User: The target is a stress-response A/B barrel domain-containing protein from Planctomycetia.

Target sequence: MRTLLAILAISGMLSMTASLRAEEPIIGHMVYFKLKDQSPAAKQKLVEACKKYLTDHEGTVFFAAGVLGESFDRPVNDREWDVALHLVFKNKAAHDKYAVAERHLKFIDENKANWEKVRVFDSEIAPTK

Starting nanobody, numbered sequentially along the chain: QVQLVESGGGLVQAGGSLTLSCVASGRTDRIYGMGWFRQAPGKEREFVAAIDFLTDSTNYADSVKGRFTISRDDAKNTVYLQMNSLKPEETAVYYCAAPRPLLSWRDESSYKYWGQGTQVTVSS

Predicted starting complex, target first:
């Protein structure tokens, strides 16, 4: 009886503490750049700038940058862009810190002259469990 | 160092129109948007409209949607606020403001640089 009561009390407290801790959503930050100069060299320059300036920010869970996949030409494909940047942050606070970070601002300052259009899609990523 | 100067304010009849301009100078390569705020006498300053320079996205206060239009001319470092169908309650000093990144459309704390304001008076 004493051992069963201790197990139930511990289990109940763990359940209560788990339910009191609200999970902050993981943030998907998906960016699509359409360039003025769409040459392969200009596209690669922007991809390299993404790698140089936009990696290693605190709270980043995932980083990727690349060019439009030319072989994907289905009617549902949006093809009106040249370079994609995909970041995932552990929470909104990490995203907001990235947004104002000096490395991020330097990336913008050095590269925005060749941007014709920028589209940004931020999502609250649902848990997979 | 960014300086913002508003112009285009004045006296207009209710139902009339006015265009405000905000000209930026200095390190304008370091601002990524502009917004308009207004302050009536004895009231808190309130958000009116903003434009993000990186995406060309716009946002409007509910009270002005469909009547006001924000736009920009990059070559002149100028943002415009076209105000149509003006109401007497829109009498205020109108301020332009600029952020580095725009984290929140409507929070004044997101805006680093501010102009001196231009008076708009709407008479009945």

Reply: All structures and outcomes here are computed predictions, and none is a laboratory measurement.

User: The binder's Tyr32, in CDR1, touches the target's Leu105, Ile108 and Lys112, and hydrogen bonds to Asp109 and the Leu105 backbone. True or false: Tyr32 to Leu strengthens binding.

Reply: False; predicted binding is essentially unchanged. Leucine touches only Ile108, while the binder's Arg30 gains a salt bridge to the target's Asp109, which may offset the lost hydrogen bonds. The starting design remains the template, the best design so far.

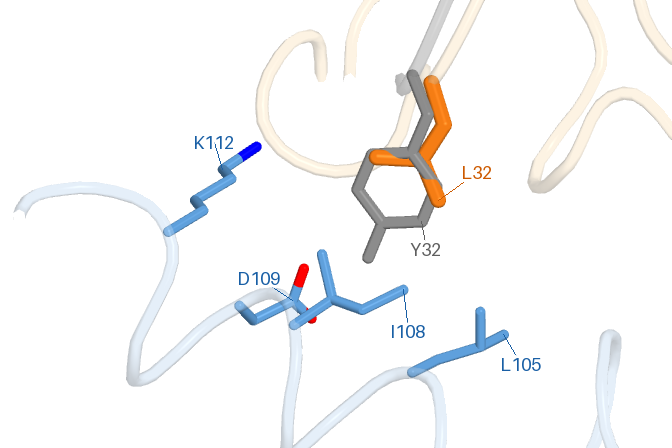
Tyr32 to Leu near Leu105, Ile108, Asp109 and Lys112, with the old side chain gray, the new one orange and target residues blue. Dashes in these pictures mark polar contacts in a single prediction; the text goes by what most predictions agree on, which may be fewer bonds.

User: Take the same tyrosine, lying against that target helix. Indicate whether Tyr32 to Asn raises, lowers or preserves binding.

Reply: It raises predicted binding. Asn32 hydrogen bonds to the target's Lys112, and the binder's Leu54 now touches that lysine too. A small, neutral amide probably suits this charged stretch better than a bulky ring. This mutant becomes the template.

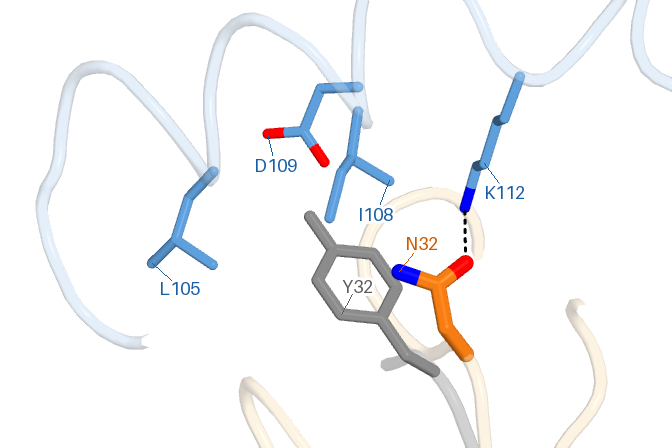
Tyr32 to Asn, with the target's Leu105, Ile108, Asp109 and Lys112.

User: In the binder's CDR3, Pro101 rests against the target's Ala99, Val100 and Leu105. Could Pro101 to Tyr give a tighter hold?

Reply: Yes, the modelled hold is tighter. Tyr101 keeps Ala99 and Leu105, gives up Val100 and reaches His104 and Ile108. The ring likely covers this largely nonpolar surface more fully. Elsewhere, the binder's Arg30 pairs with the target's Asp109, and Leu54 leaves Lys112. Tyr101 joins the template.

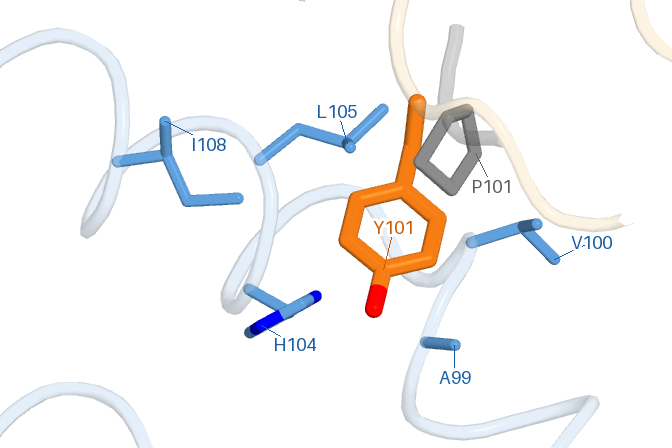
Pro101 to Tyr, with the target's Ala99, Val100, His104, Leu105 and Ile108.

User: Besides that Arg30 salt bridge, the binder has Leu54, in CDR2, touching the target's Ile108 and Trp115. Is binding enhanced by Arg30 to Gly with Leu54 to Phe?

Reply: No, it is predicted to be greatly diminished, and the mutant has no reliable placement on the target. Glycine cannot form the salt bridge, and phenylalanine may crowd the nonpolar patch, but their effects cannot be separated. The template stays.

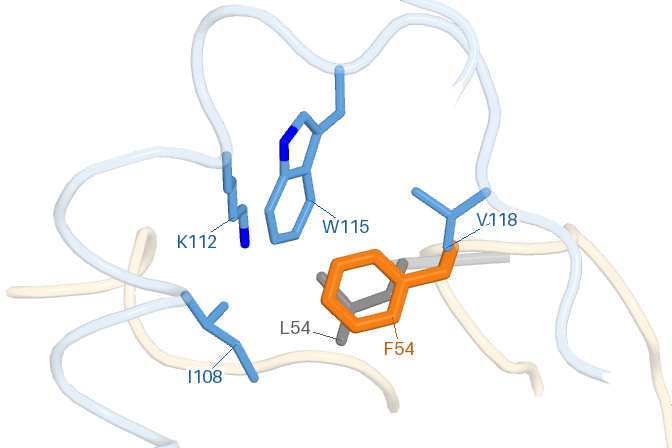
Leu54 to Phe, with the target's Ile108, Lys112, Trp115 and Val118.

User: The binder's Leu54 and Tyr101 both touch the target's Ile108, from the Trp115 and Leu105 sides respectively. Gain, loss or no change from Leu54 to His with Tyr101 to Val?

Reply: A large predicted loss, with no dependable bound arrangement. Histidine brings polarity to a greasy patch, and valine has far less reach than tyrosine. Either could be responsible, and neither is kept.

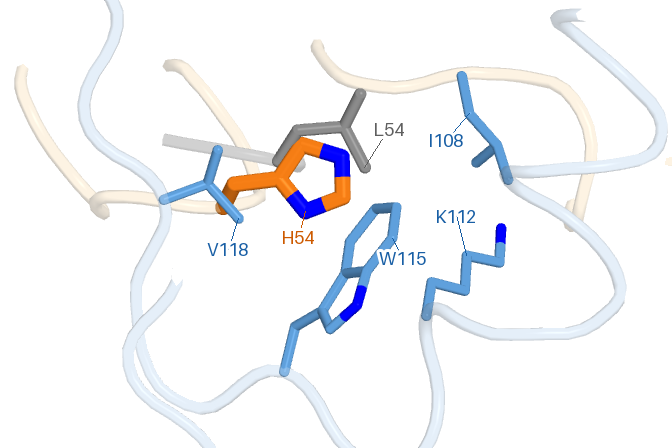
Leu54 to His, with the target's Ile108, Lys112, Trp115 and Val118.

User: The template's Asn32 hydrogen bonds to the target's Lys112. True or false: Asn32 to Tyr, now alongside Tyr101, strengthens binding.

Reply: False; predicted binding gets weaker. Tyr32 touches Ile108 and Lys112 and hydrogen bonds to the side chain and backbone of Asp109. However, the hydrogen bonds to Lys112 from Asn32 and from the binder's Ile31 backbone both disappear. They may be worth more than the ring's contacts. Asn32 stays.

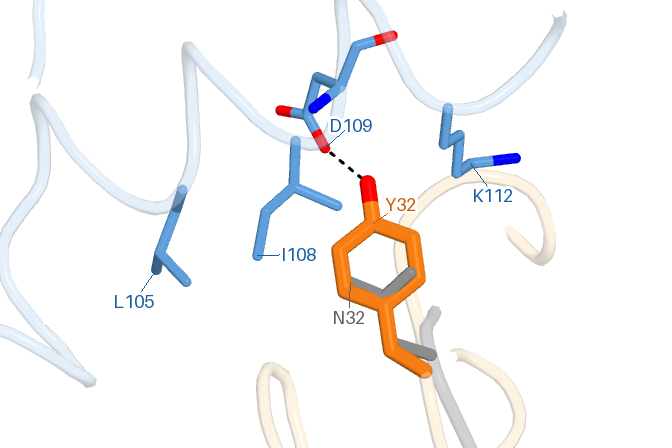
Asn32 to Tyr, with the target's Leu105, Ile108, Asp109 and Lys112.

User: The binder's Arg30 pairs with the target's Asp109, and Leu54 meets Ile108 and Trp115. Indicate whether Arg30 to Lys with Leu54 to Ile raises, lowers or preserves binding.

Reply: The pair raises computed binding. Lys30 retains the salt bridge, while Ile54 keeps both contacts and adds the target's Val118. Isoleucine's branching may fit the patch better, though the lysine could also contribute. Both changes enter the template.

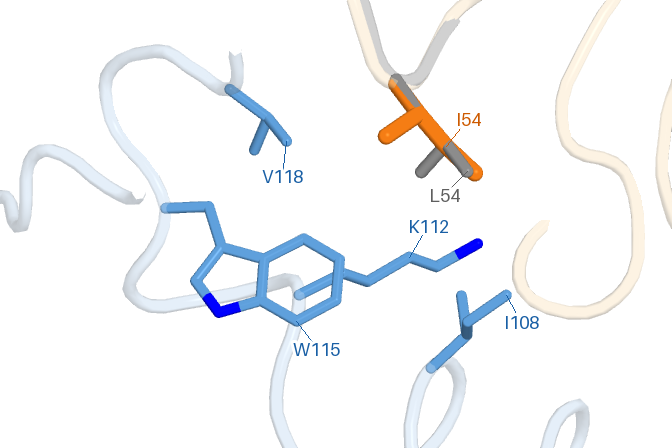
Leu54 to Ile, with the target's Ile108, Lys112, Trp115 and Val118.

User: In CDR3, the binder's Arg100 lies against the target's Leu105 and forms a salt bridge with Asp109, while Leu103 touches Asp96. Could Arg100 to Trp with Leu103 to Glu tighten the hold?

Reply: No, the predicted hold is far looser, and the binding position becomes uncertain. Tryptophan removes a positive partner for Asp109, and glutamate would put a negative charge near Asp96. Both plausibly hurt, and the template is unchanged.

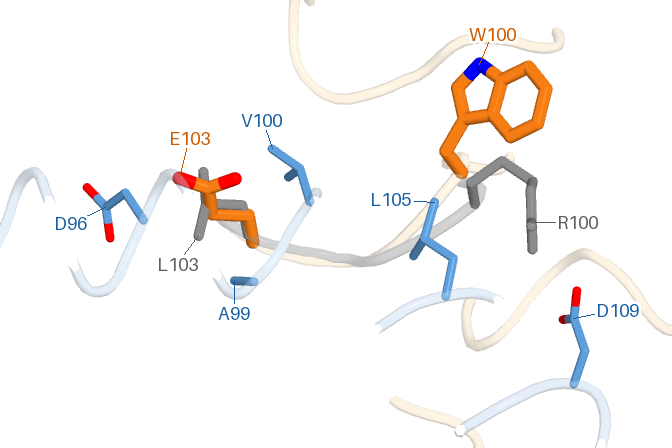
Arg100 to Trp and Leu103 to Glu, overlaid on the template's pose, with the target's Asp96, Ala99, Val100, Leu105 and Asp109.

User: With Lys30 and Ile54 in place, the binder's Asn32 still hydrogen bonds to the target's Lys112. Is binding enhanced by Asn32 to Tyr in this setting?

Reply: No, it is sharply diminished in the prediction, which gives no trustworthy placement. This single change again supports keeping asparagine. The penalty is larger than before, perhaps because the altered neighbours accommodate the ring less well, but there are no reliable contacts to confirm that.

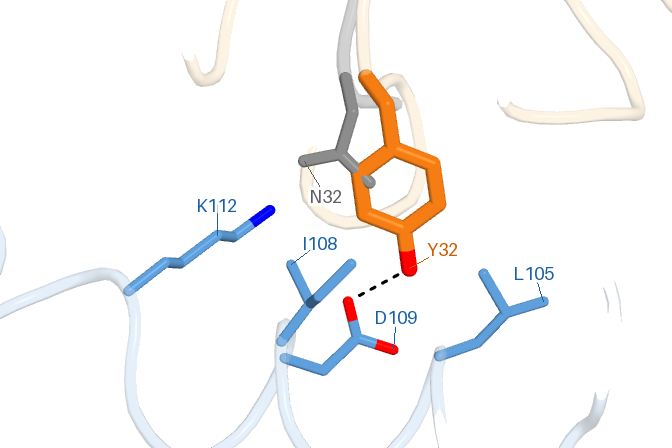
Asn32 to Tyr, shown near the target's Leu105, Ile108, Asp109 and Lys112.

User: The binder's Tyr101 covers the target's Ala99, His104, Leu105 and Ile108, and Leu103 touches Asp96. Gain, loss or no change from Tyr101 to Asp with Leu103 to Tyr?

Reply: A large computed loss, without a credible docked arrangement. Aspartate would replace a broad ring with a short, charged group on a mostly nonpolar surface, which is likely costly. The extra bulk at 103 may also matter. Neither change is kept.

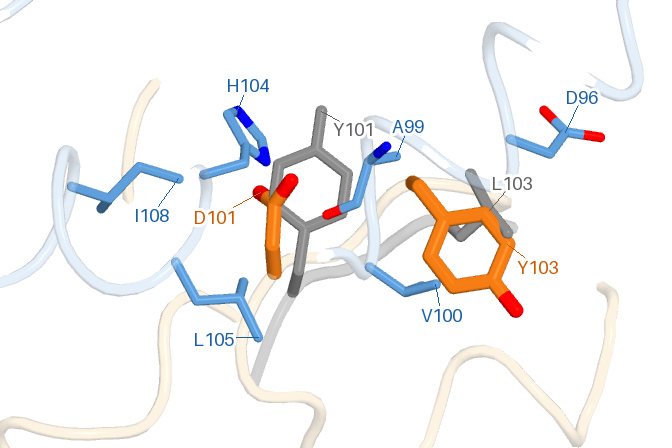
Tyr101 to Asp and Leu103 to Tyr, with the target's Asp96, Ala99, Val100, His104, Leu105 and Ile108.

User: The binder's Ser57, in CDR2, and Pro99, in CDR3, make no lasting contact with the target. True or false: Ser57 to Arg with Pro99 to Asp strengthens binding.

Reply: True, predicted binding improves. Neither new residue makes steady contact, but the binder's Thr55 now touches the target's Val118, and Arg100 gains a salt bridge to the target's Glu102. The effect may be indirect, through loop shape, and cannot be assigned to either change alone. Both join the template.

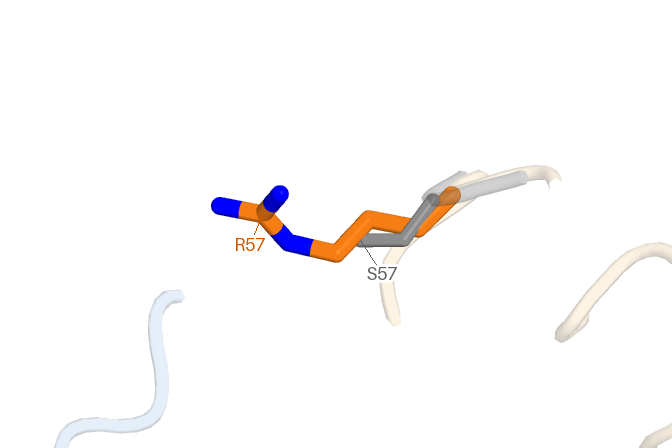
Ser57 to Arg, with no target residue close enough to be drawn.

User: The binder's Ser104, in CDR3, also lacks a steady target contact. Indicate whether Ser104 to Asn raises, lowers or preserves binding.

Reply: It preserves predicted binding. Asn104 stays clear of the target as well, so exchanging these small polar residues probably matters little. The binder's Lys30 sits more snugly against the target's Asp109, without evident benefit. The template keeps serine.

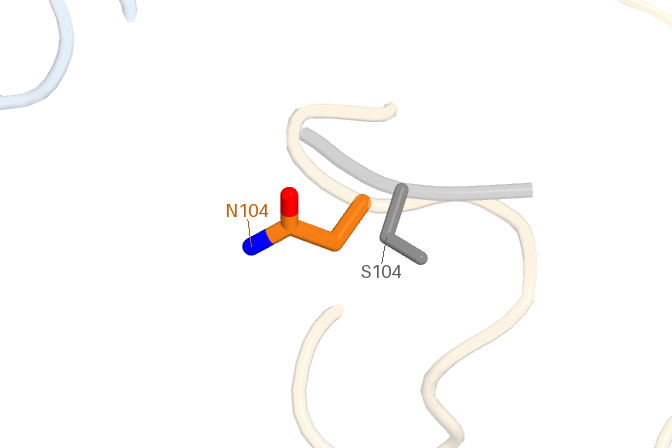
Ser104 to Asn, with no target residue within drawing range.

User: The binder's Asn32 hydrogen bonds to the target's Lys112, and Thr55 touches Val118. Could Asn32 to Val with Thr55 to Asn give a tighter hold?

Reply: No, the modelled hold is much looser. Val32 only grazes Ile108 and Lys112, and its side chain cannot hydrogen bond. Asn55 bonds to the Val118 backbone, but the binder's Ile54 loses the target's Ile108. The new bond apparently cannot make up for these losses. The template stands.

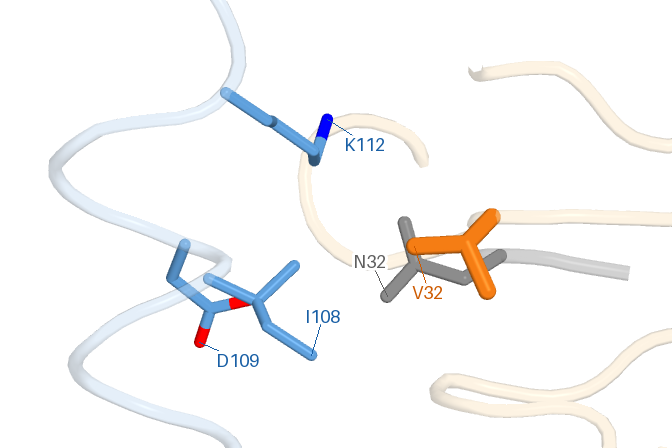
Asn32 to Val, with the target's Ile108, Asp109 and Lys112.

User: The binder's Asp29 hydrogen bonds to the target's Lys112 through its backbone, and Asn32 bonds to the same lysine. Is binding enhanced by Asp29 to Ala with Asn32 to Asp?

Reply: No, predicted binding is greatly diminished. Ala29 keeps the backbone bond, and Asp32 forms a salt bridge with Lys112, but it also lies close to the target's negative Asp109. Repulsion there is a likely cause, although losing the Asp29 side chain could contribute. Neither change carries forward.

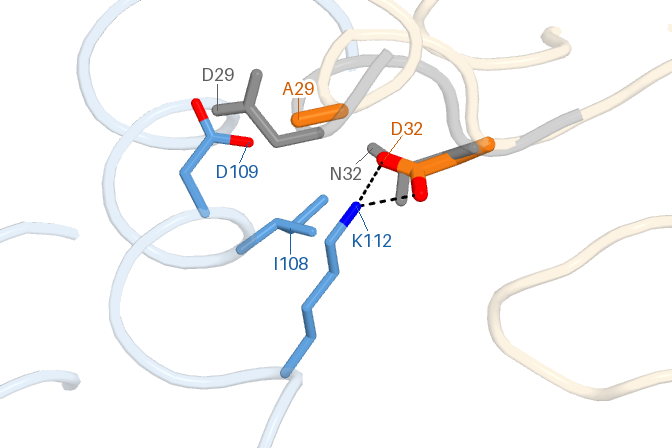
Asn32 to Asp and Asp29 to Ala, with the target's Ile108, Asp109 and Lys112.

User: The binder's Ile54 nestles against the target's Ile108, Trp115 and Val118, and Thr55 also touches Val118. Gain, loss or no change from Ile54 to Asn with Thr55 to Arg?

Reply: A large predicted loss, leaving the placement unresolved. An amide and a long, charged side chain probably make poor partners for this hydrophobic patch, though their shares of the loss are unknown. The template keeps Ile54 and Thr55.

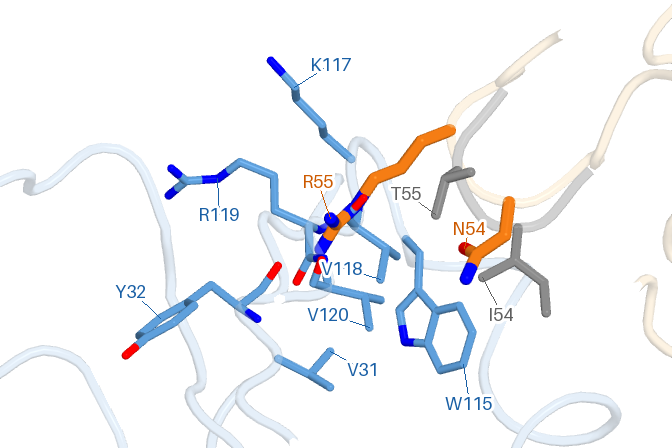
Ile54 to Asn and Thr55 to Arg, overlaid on the template's pose, with target residues including Trp115, Lys117, Val118, Arg119 and Val120.

User: The binder's Tyr101 spans the target's Ala99, His104, Leu105 and Ile108, while Leu103 now touches both Asp96 and Val100. True or false: Tyr101 to Thr with Leu103 to Arg strengthens binding.

Reply: False; computed binding gets weaker. Thr101 reaches only Leu105, and Arg103 touches Val100 without pairing with Asp96. The binder's Lys30 presses closer to the target's Asp109, but Ile54 loses Ile108 and Thr55 loses Val118. Reduced nonpolar coverage in both CDR3 and CDR2 is a plausible explanation. The template stays.

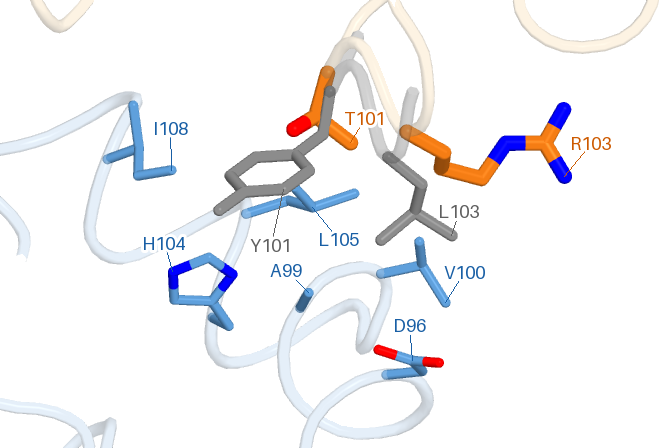
Tyr101 to Thr and Leu103 to Arg, with the target's Asp96, Ala99, Val100, His104, Leu105 and Ile108.

User: Which design is best overall?

Reply: The template carrying Arg30 to Lys, Tyr32 to Asn, Leu54 to Ile, Ser57 to Arg, Pro99 to Asp and Pro101 to Tyr. It is predicted to bind far better than the starting design, with a confidently modelled interface.

Its sequence: QVQLVESGGGLVQAGGSLTLSCVASGRTDKINGMGWFRQAPGKEREFVAAIDFITDRTNYADSVKGRFTISRDDAKNTVYLQMNSLKPEETAVYYCAADRYLLSWRDESSYKYWGQGTQVTVSS

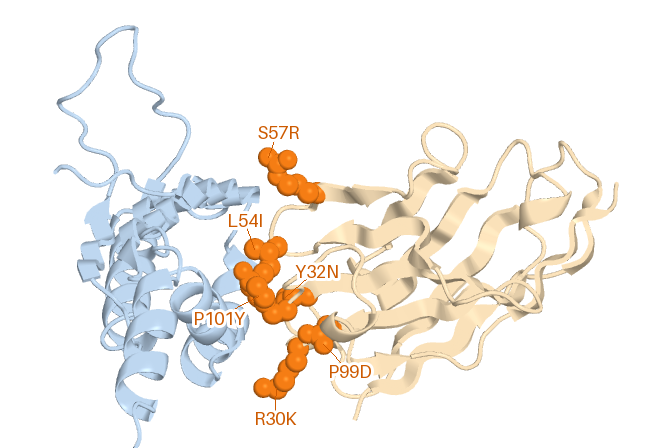
The whole final complex, with the target pale blue, the binder pale orange and side chains that differ from the start as orange spheres.

User: What does this target want from a binder?

Reply: The predictions favor nonpolar coverage around the target's Ile108, bordered by well-matched polar groups. Binder position 101 suits a broad ring, with tyrosine spanning Ala99, His104, Leu105 and Ile108. Position 54 suits a branched aliphatic residue, with isoleucine meeting Ile108, Trp115 and Val118. Thr55 and Leu103 extend the coverage to either side.

At the polar border, the predictions favor a small, neutral amide at binder position 32, which joins the Asp29 backbone in bonding to the target's Lys112. Positive side chains at 30 and 100 pair with the target's Asp109, and Arg100 also reaches Glu102. Arg57 and Asp99 appear to help indirectly, as a pair.

The predictions disfavor restoring tyrosine at binder position 32. Judging from paired changes, and so with less certainty, they also argue against small residues at 101, polar or aromatic ones at 54, removing the positive charge at 30 or 100, and placing acids near the target's Asp96 or Asp109.